# Single-residue changes in a nanobody against a Desulfurococcus protein

The target was a transcriptional regulator-like protein from Desulfurococcus.

Target sequence: MKAFCEVLNRKIMPTAKSYIAVKLVREYGFTQLEVARILDMKQSAVNYVLTGRRKPKYYESLLSIHGFKQLLDETAASLGTGGSIGFNQCDLCRSLFLRGLYRSVIEAVGEPVDELISPARG

Starting nanobody, numbered sequentially along the chain: DVQLVESGGGLVQAGGSLRLSCAASGFTFSDYYMYWGRQAPGKGREWVSGIHPDGNNAAYASSVKGRFTISRDNAKNTLYLQMNNLKPEDTALYYCAKRGSIIITPSSRYVKLYWGQGTQVTVSS

Predicted starting complex, target first:
Amino acid sequence: MKAFCEVLNRKIMPTAKSYIAVKLVREYGFTQLEVARILDMKQSAVNYVLTGRRKPKYYESLLSIHGFKQLLDETAASLGTGGSIGFNQCDLCRSLFLRGLYRSVIEAVGEPVDELISPARG
Amino acid sequence: DVQLVESGGGLVQAGGSLRLSCAASGFTFSDYYMYWGRQAPGKGREWVSGIHPDGNNAAYASSVKGRFTISRDNAKNTLYLQMNNLKPEDTALYYCAKRGSIIITPSSRYVKLYWGQGTQVTVSS
Repeated sequence: MKAFCEVLNRKIMPTAKSYIAVKLVREYGFTQLEVARILDMKQSAVNYVLTGRRKPKYYESLLSIHGFKQLLDETAASLGTGGSIGFNQCDLCRSLFLRGLYRSVIEAVGEPVDELISPARG
Repeated sequence: DVQLVESGGGLVQAGGSLRLSCAASGFTFSDYYMYWGRQAPGKGREWVSGIHPDGNNAAYASSVKGRFTISRDNAKNTLYLQMNNLKPEDTALYYCAKRGSIIITPSSRYVKLYWGQGTQVTVSS
């Protein structure tokens, strides 16, 4: 496994969805069902995140990256106010590159950043 | 059709207070999360405060917490924002908003908004 898209989907997206789900419910007043639809999650998964029954493996290491936490805060705010920017893995991928976070997040999930097939694409 | 009409804005000195109102029609007001946003000159829109349908749970942006109070009267289909200890940086067009449908496209997921024309709040030093 050496493609960035696979690392993103398996190791980064779970943390992003979990963090944003909590903010959408607690700060922006979405129902668990609405969050499940917005984030493409099962409603039971949203409930587990909110009750503390589920925490992704790399949650702490990823959220310790200030720029990544800030990106997720801004994403939650955009979704909460109905901005034109939606949420999907392609948007997250592009944002990680534009903000120079690519190497940091890969290292935070224990992947050898120099061995990943990393397209120099935006 | 959804209509949201804000009122109660005006010119006020720093440290003063204002109470904004938002009259809602065209939907079942008591079913919806409602919120206030604002847009200062030359800046993007900022979420200010939101309130759950039953009126018992509210959230605030950190910049207004402790100074602003959101409330609603479901019998009158009206949303309120009590603004105390106003500062010049609170100067903005204030609007209320209603969430609509979740839009799912092949490339994107987002929430449609309905919002009013807004009411101007100007805080002089």

Every structure and binding outcome here was predicted from a modelled interface, and none was measured.

## p.Arg99Pro

Arg99, in the binder's CDR3, hydrogen-bonded to the backbone of target Tyr28 and lay against target Phe30. Replacing it with proline was predicted to destabilize the complex severely, and the starting design remained the current lead. The model could not place the variant reliably. Proline cannot donate a hydrogen bond, so the loss of arginine's bond was a likely cause, perhaps compounded by strain in the loop.

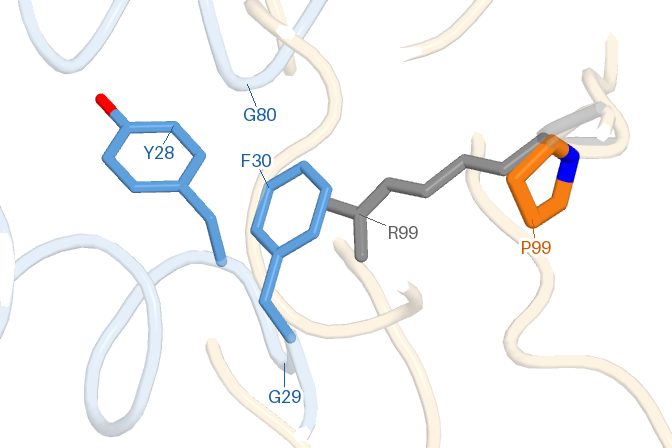
The p.Arg99Pro variant overlaid on the earlier pose, with the old side chain in gray, the new one in orange and target Tyr28, Gly29, Phe30 and Gly80 in blue. In every panel, a dashed line is a polar contact in that particular model; a bond that most other predictions lack is treated as absent in the text.

## p.Ile102Gly

Further along CDR3, Ile102 rested on target Glu34, Arg37 and Ile38. The glycine variant was a far poorer predicted binder and was dropped. No dependable binding mode emerged. Lost packing was one possible cause, but glycine also frees the backbone and may have let the loop lose its shape.

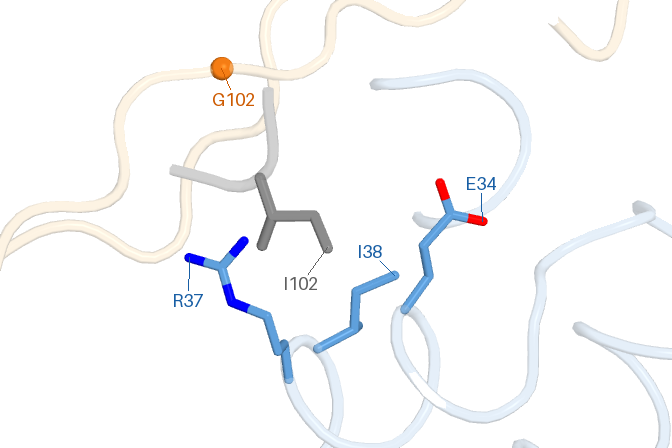
The p.Ile102Gly variant overlaid on the earlier pose, beside target Glu34, Arg37 and Ile38.

## p.His52Trp

His52 in CDR2 touched target Gly29. With tryptophan there, the modelled interaction got much stronger, and this variant became the current lead. The indole kept the Gly29 contact and extended over target Arg26 and Glu27, while the binder's framework Trp47 also reached Glu27. The larger ring probably covered the end of this target helix more completely.

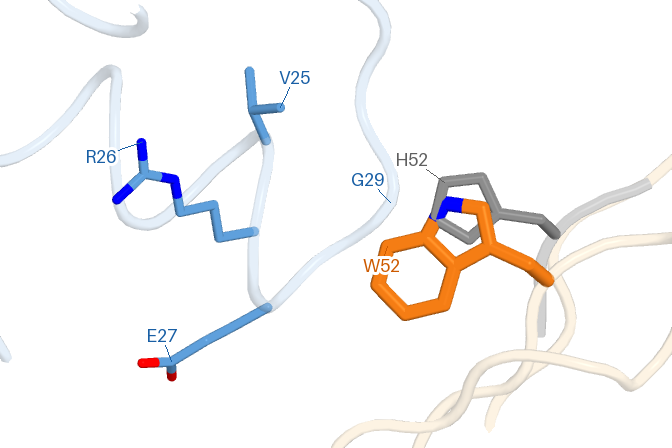
The p.His52Trp change with target Val25, Arg26, Glu27 and Gly29.

## p.Tyr110Leu

Tyr110 in CDR3 only grazed target Ile38, Ser84 and Ile85. Leucine left predicted binding essentially unchanged and was not kept. It settled against Ser84, and binder Ile102 and Ile104 gained contacts with target Phe30 and Arg37, respectively, while binder Arg109 lost its packing against target Asp40. These small shifts may have cancelled out.

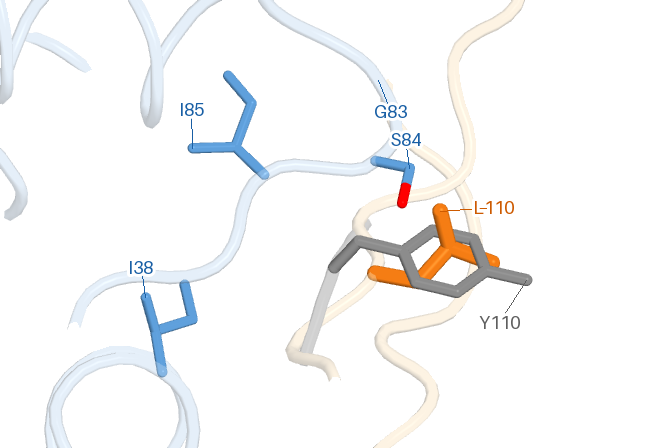
The p.Tyr110Leu change with target Ile38, Gly83, Ser84 and Ile85.

## p.Ser108Gln

Ser108, also in CDR3, had no consistent partner on the target. By the model, the glutamine variant was about as likely to bind as the current lead, so serine stayed. The longer side chain brushed the target loop from Ser84 to Gly86, apparently too lightly to matter.

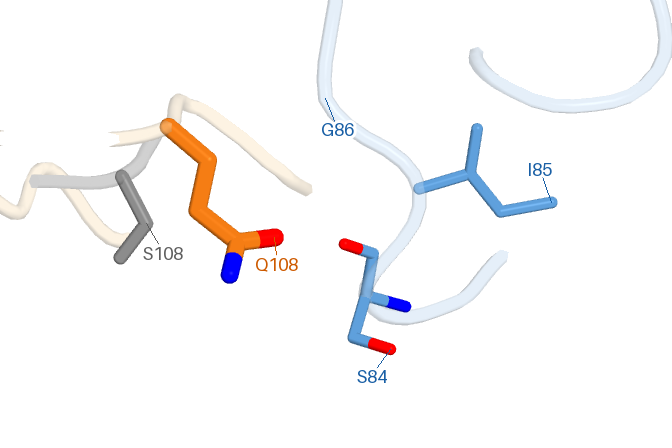
The p.Ser108Gln change with target Ser84, Ile85 and Gly86.

## p.Ala59Gln

Ala59 in CDR2 sat against target Glu27. Glutamine weakened the modelled interaction and was discarded. It formed a hydrogen bond to the backbone of target Val25, but the Glu27 packing disappeared, as did a contact between binder Leu113 and target Thr81. Making room for the longer side chain may have shifted the binder.

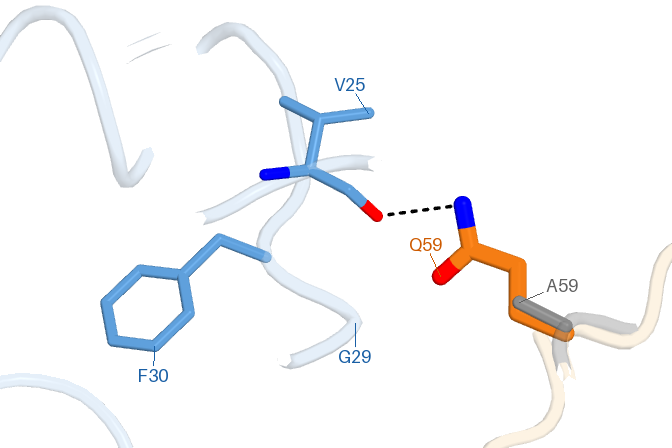
The p.Ala59Gln change near target Val25, Gly29 and Phe30, with the old binder overlaid on the new pose.

## p.Trp52Tyr

The binder's Trp52 covered target Arg26, Glu27 and Gly29. Exchanging it for tyrosine gave a poorer predicted binder, so tryptophan was retained. Tyrosine hydrogen-bonded to the backbone of target Val25 and Arg26 but packed only against Gly29, and binder Trp47 lost touch with Glu27. Broad ring coverage seemed to be worth more here than added polar contacts.

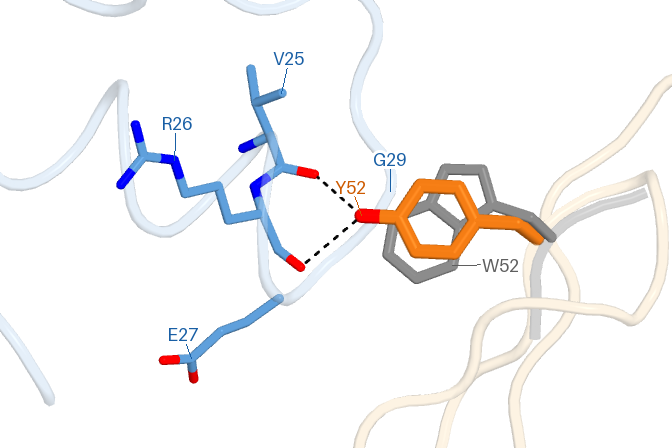
The p.Trp52Tyr change with target Val25, Arg26, Glu27 and Gly29.

## p.Tyr33Phe

In CDR1, Tyr33 lay against target Tyr28 and Gly29 and hydrogen-bonded to the backbone of target Glu27. Removing its hydroxyl made no appreciable difference to the predicted stability of the complex, and the current lead stood. Phenylalanine lost the hydrogen bond but preserved the packing, which suggested that the ring did most of the work.

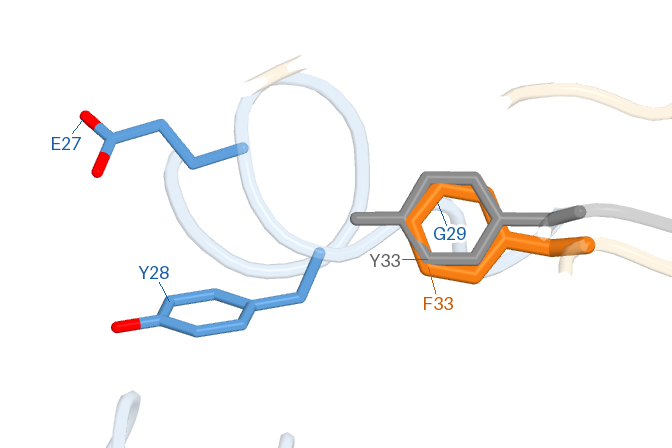
The p.Tyr33Phe change with target Glu27, Tyr28 and Gly29.

## p.Ala59Tyr

Tyrosine was then placed at binder position 59, where alanine met target Glu27. The model rated this variant less likely to bind, and alanine stayed. Tyr59 contacted target Arg26 and Glu27 and bonded to the Arg26 backbone, but binder Trp47 lost its Glu27 contact. Both larger residues had now cost a contact elsewhere, so a small side chain probably let the surrounding surface seat better.

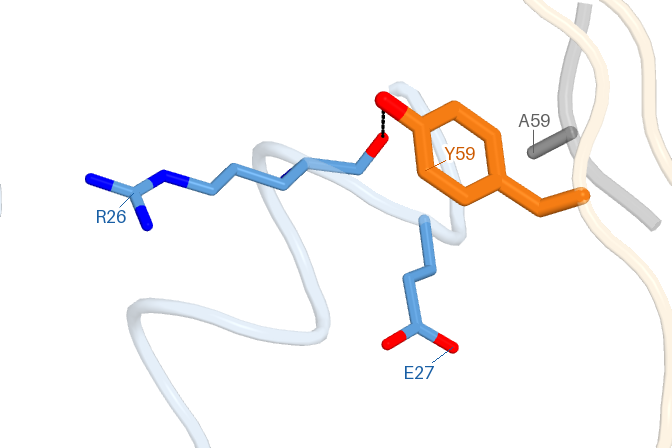
The p.Ala59Tyr change with target Arg26 and Glu27.

## p.Ile102Gln

In the current lead, Ile102 touched target Glu34 and Ile38. With glutamine, the modelled interaction was about as strong as before, and the change was not adopted. Gln102 made no lasting target contact. Binder Arg109 lost its salt bridge and packing with target Asp40, and binder Tyr35 its hydrogen bond to target Thr81. In exchange, binder Tyr110 met target Gly83, while binder Val111 formed a backbone-to-backbone bond with Gly83 and leaned on target Ile85. Isoleucine's packing thus looked replaceable, making loop flexibility the likelier explanation for the glycine result.

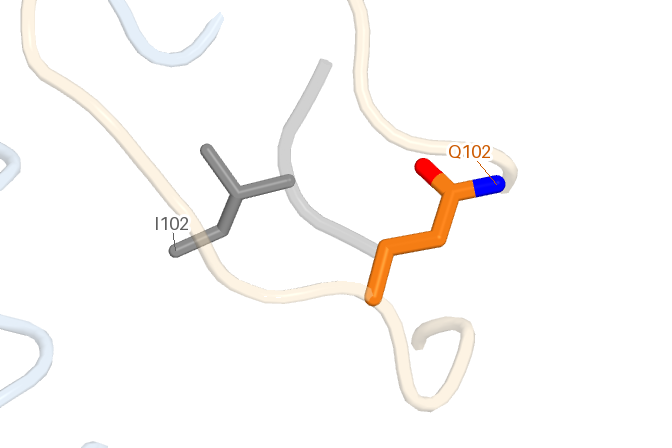
The p.Ile102Gln change, with the old binder overlaid on the new pose and no target residue near enough to draw.

## p.Tyr33Asp

Aspartate replaced the binder's Tyr33, which bonded to the backbone of target Glu27 and rested on Tyr28 and Gly29. The variant was far less likely to bind, by the model, and was set aside. It had no well-defined position on the target. Given that phenylalanine was tolerated, losing the ring was the probable cause, and a negative charge near target Glu27 may have added repulsion.

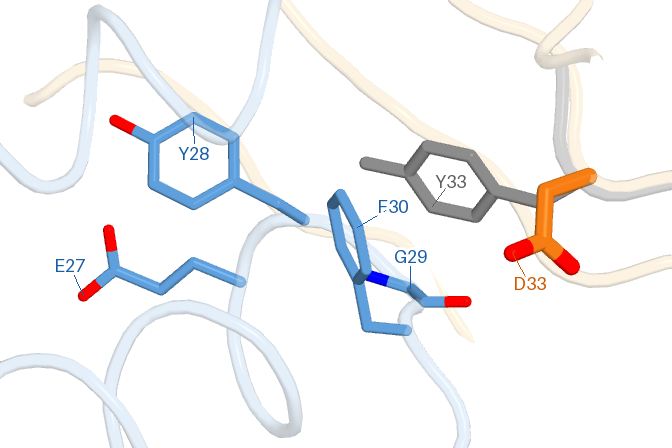
The p.Tyr33Asp variant overlaid on the earlier pose, beside target Glu27, Tyr28, Gly29 and Phe30.

## p.Tyr35Arg

Tyr35 in CDR1 packed against target Thr81 and hydrogen-bonded to its backbone. Arginine was predicted to destabilize the complex and was not carried forward. It bonded to the backbone of target Gly80 instead, and binder Arg99 gained a salt bridge with target Glu34. Those polar gains apparently did not make up for the ring's fit against Thr81.

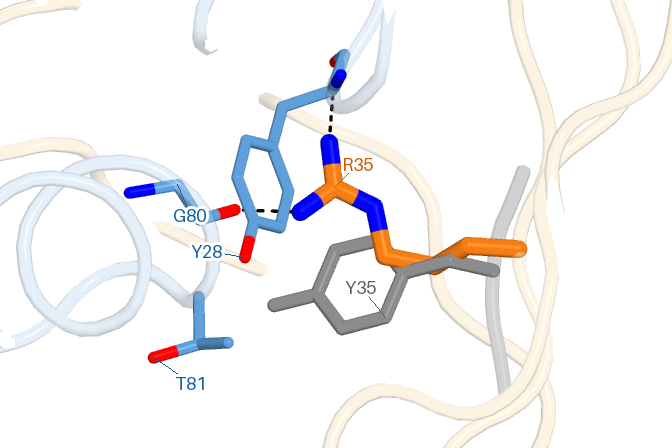
The p.Tyr35Arg change with target Tyr28, Gly80 and Thr81.

## p.Arg109His

Arg109 in CDR3 bonded to the backbone of target Arg37, lay along target Ile38 and Asp40, and formed a salt bridge with Asp40. The modelled interaction got weaker with histidine, leaving the current lead in place. His109 kept the Arg37 and Ile38 contacts and added a main-chain hydrogen bond with target Gly86, but no longer engaged Asp40. It was probably too short and too seldom charged to pair with that carboxylate.

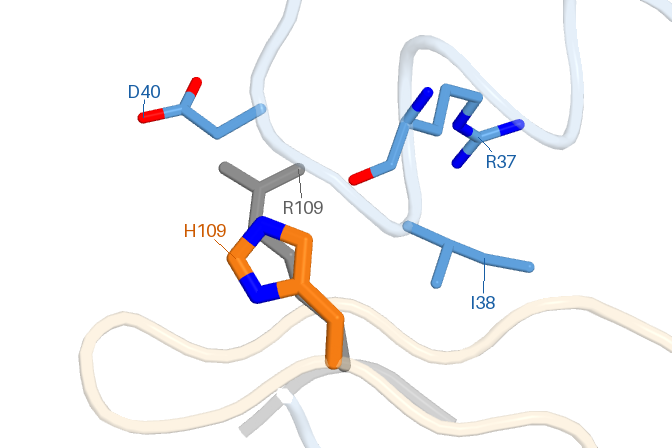
The p.Arg109His change with target Arg37, Ile38 and Asp40.

## p.Arg99Ile

In the current lead, Arg99 bonded to the backbone of target Tyr28 and Gly29 and touched target Phe30. Isoleucine made a much poorer predicted binder and was rejected. It kept the Phe30 contact without the hydrogen bonds. Binder Tyr35 also left target Thr81 for the Gly80 backbone, and binder Ala59 came off target Glu27. Hydrophobic contact alone seemed unable to hold this region in register.

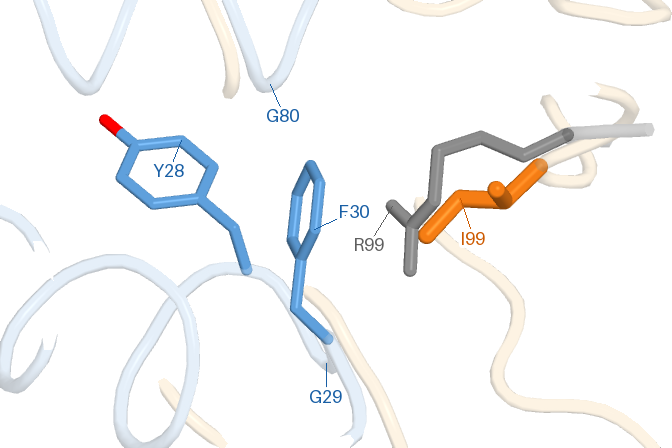
The p.Arg99Ile change with target Tyr28, Gly29, Phe30 and Gly80.

## p.Arg99Gln

Glutamine put a neutral hydrogen-bond donor where binder Arg99 engaged target Tyr28, Gly29 and Phe30. Predicted binding fell sharply, and arginine stayed. The model found no convincing arrangement of the complex, so no contacts could be read. The amide may have lacked the necessary reach or charge.

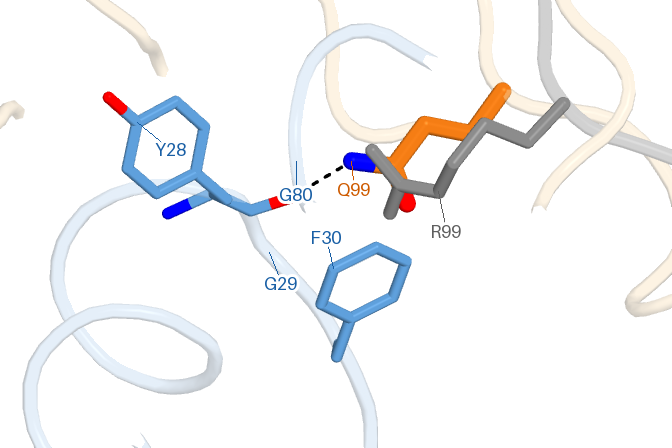
The p.Arg99Gln change with target Tyr28, Gly29, Phe30 and Gly80.

## p.Arg99Trp

Tryptophan brought a large aromatic ring to the same site, where Arg99 met the target from Tyr28 to Phe30. The change was predicted to destabilize the complex greatly and was not kept. The binder's placement was again uncertain. A rigid indole presumably could not reproduce the bonds that arginine's flexible chain and guanidinium made to the target backbone.

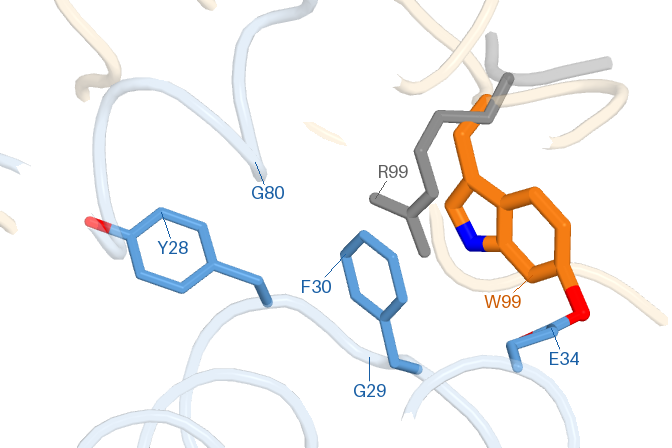
The p.Arg99Trp change with target Tyr28, Gly29, Phe30, Glu34 and Gly80.

## p.Ser107Tyr

Ser107 in CDR3 had made a backbone hydrogen bond with target Asn88 in the starting design, but had no persistent contact in the current lead. Tyrosine was roughly neutral for predicted binding, and serine was retained. Tyr107 only skimmed Asn88, and binder Trp47 lost its contact with target Glu27. Position 107 appeared to be peripheral.

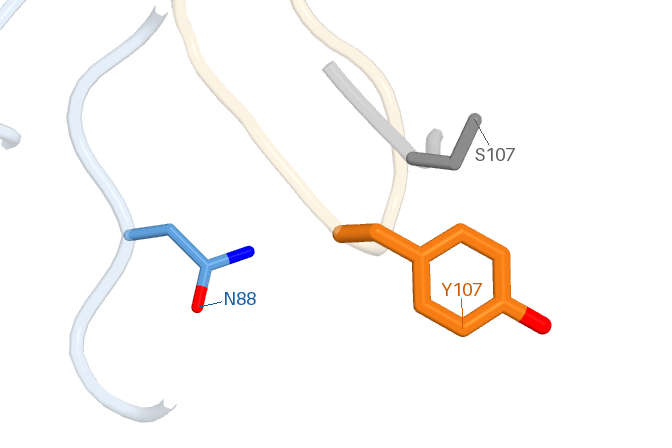
The p.Ser107Tyr change with target Asn88.

## p.Arg109Lys

Lysine replaced the binder's Arg109, which contacted target Arg37 and Ile38 and paired with target Asp40. The change was predicted to stabilize the complex, and the variant became the current lead. Lys109 kept the salt bridge, bonded to the backbone of both Arg37 and Ile38, and nestled against target Ile38, Ile85 and Gly86, with a main-chain bond to Ile85. Binder Arg99 gained a bond to the target Gly80 backbone, and binder Ile102 reached target Phe30 and Ile85, although binder Val111 and Leu113 lost contacts with target Phe30 and Thr81, respectively. The slimmer cation probably let CDR3 sit closer to the target loop while preserving the charge pair.

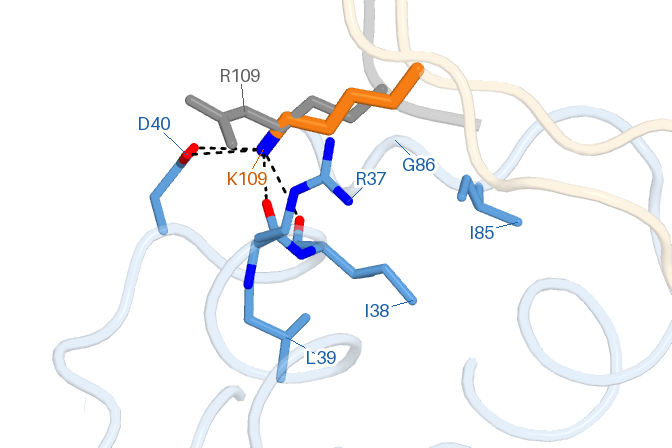
The p.Arg109Lys change with target Arg37, Ile38, Leu39, Asp40, Ile85 and Gly86.

## The resulting design and what the target wanted

The best design was p.His52Trp/p.Arg109Lys, a far better predicted binder than the starting nanobody, with a confidently modelled interface.

Final sequence: DVQLVESGGGLVQAGGSLRLSCAASGFTFSDYYMYWGRQAPGKGREWVSGIWPDGNNAAYASSVKGRFTISRDNAKNTLYLQMNNLKPEDTALYYCAKRGSIIITPSSKYVKLYWGQGTQVTVSS

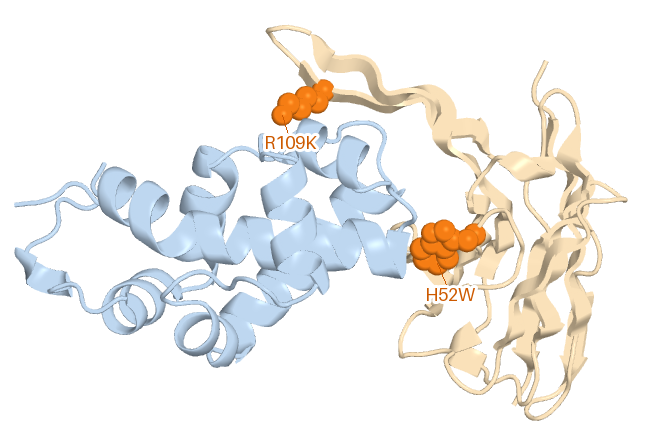
The whole complex, with the target in pale blue, the binder in pale orange and the p.His52Trp/p.Arg109Lys side chains as orange spheres.

Around target Arg26 to Phe30, the predictions favored arginine at binder position 99 to bond to the backbone, tryptophan at 52 for broad coverage, an aromatic ring at 33 and a small residue at 59. They also favored tyrosine at 35 against target Thr81, and a positive charge at 109 opposite target Asp40, with lysine preferred to arginine. Binder positions 107, 108 and 110 each tolerated the one change tried, and 102 tolerated glutamine.

The predictions argued against replacing Arg99, and against glycine at 102, aspartate at 33, arginine at 35 and histidine at 109. They also disfavored trading fit for new hydrogen bonds, as happened with tyrosine at 52 and the larger side chains at 59.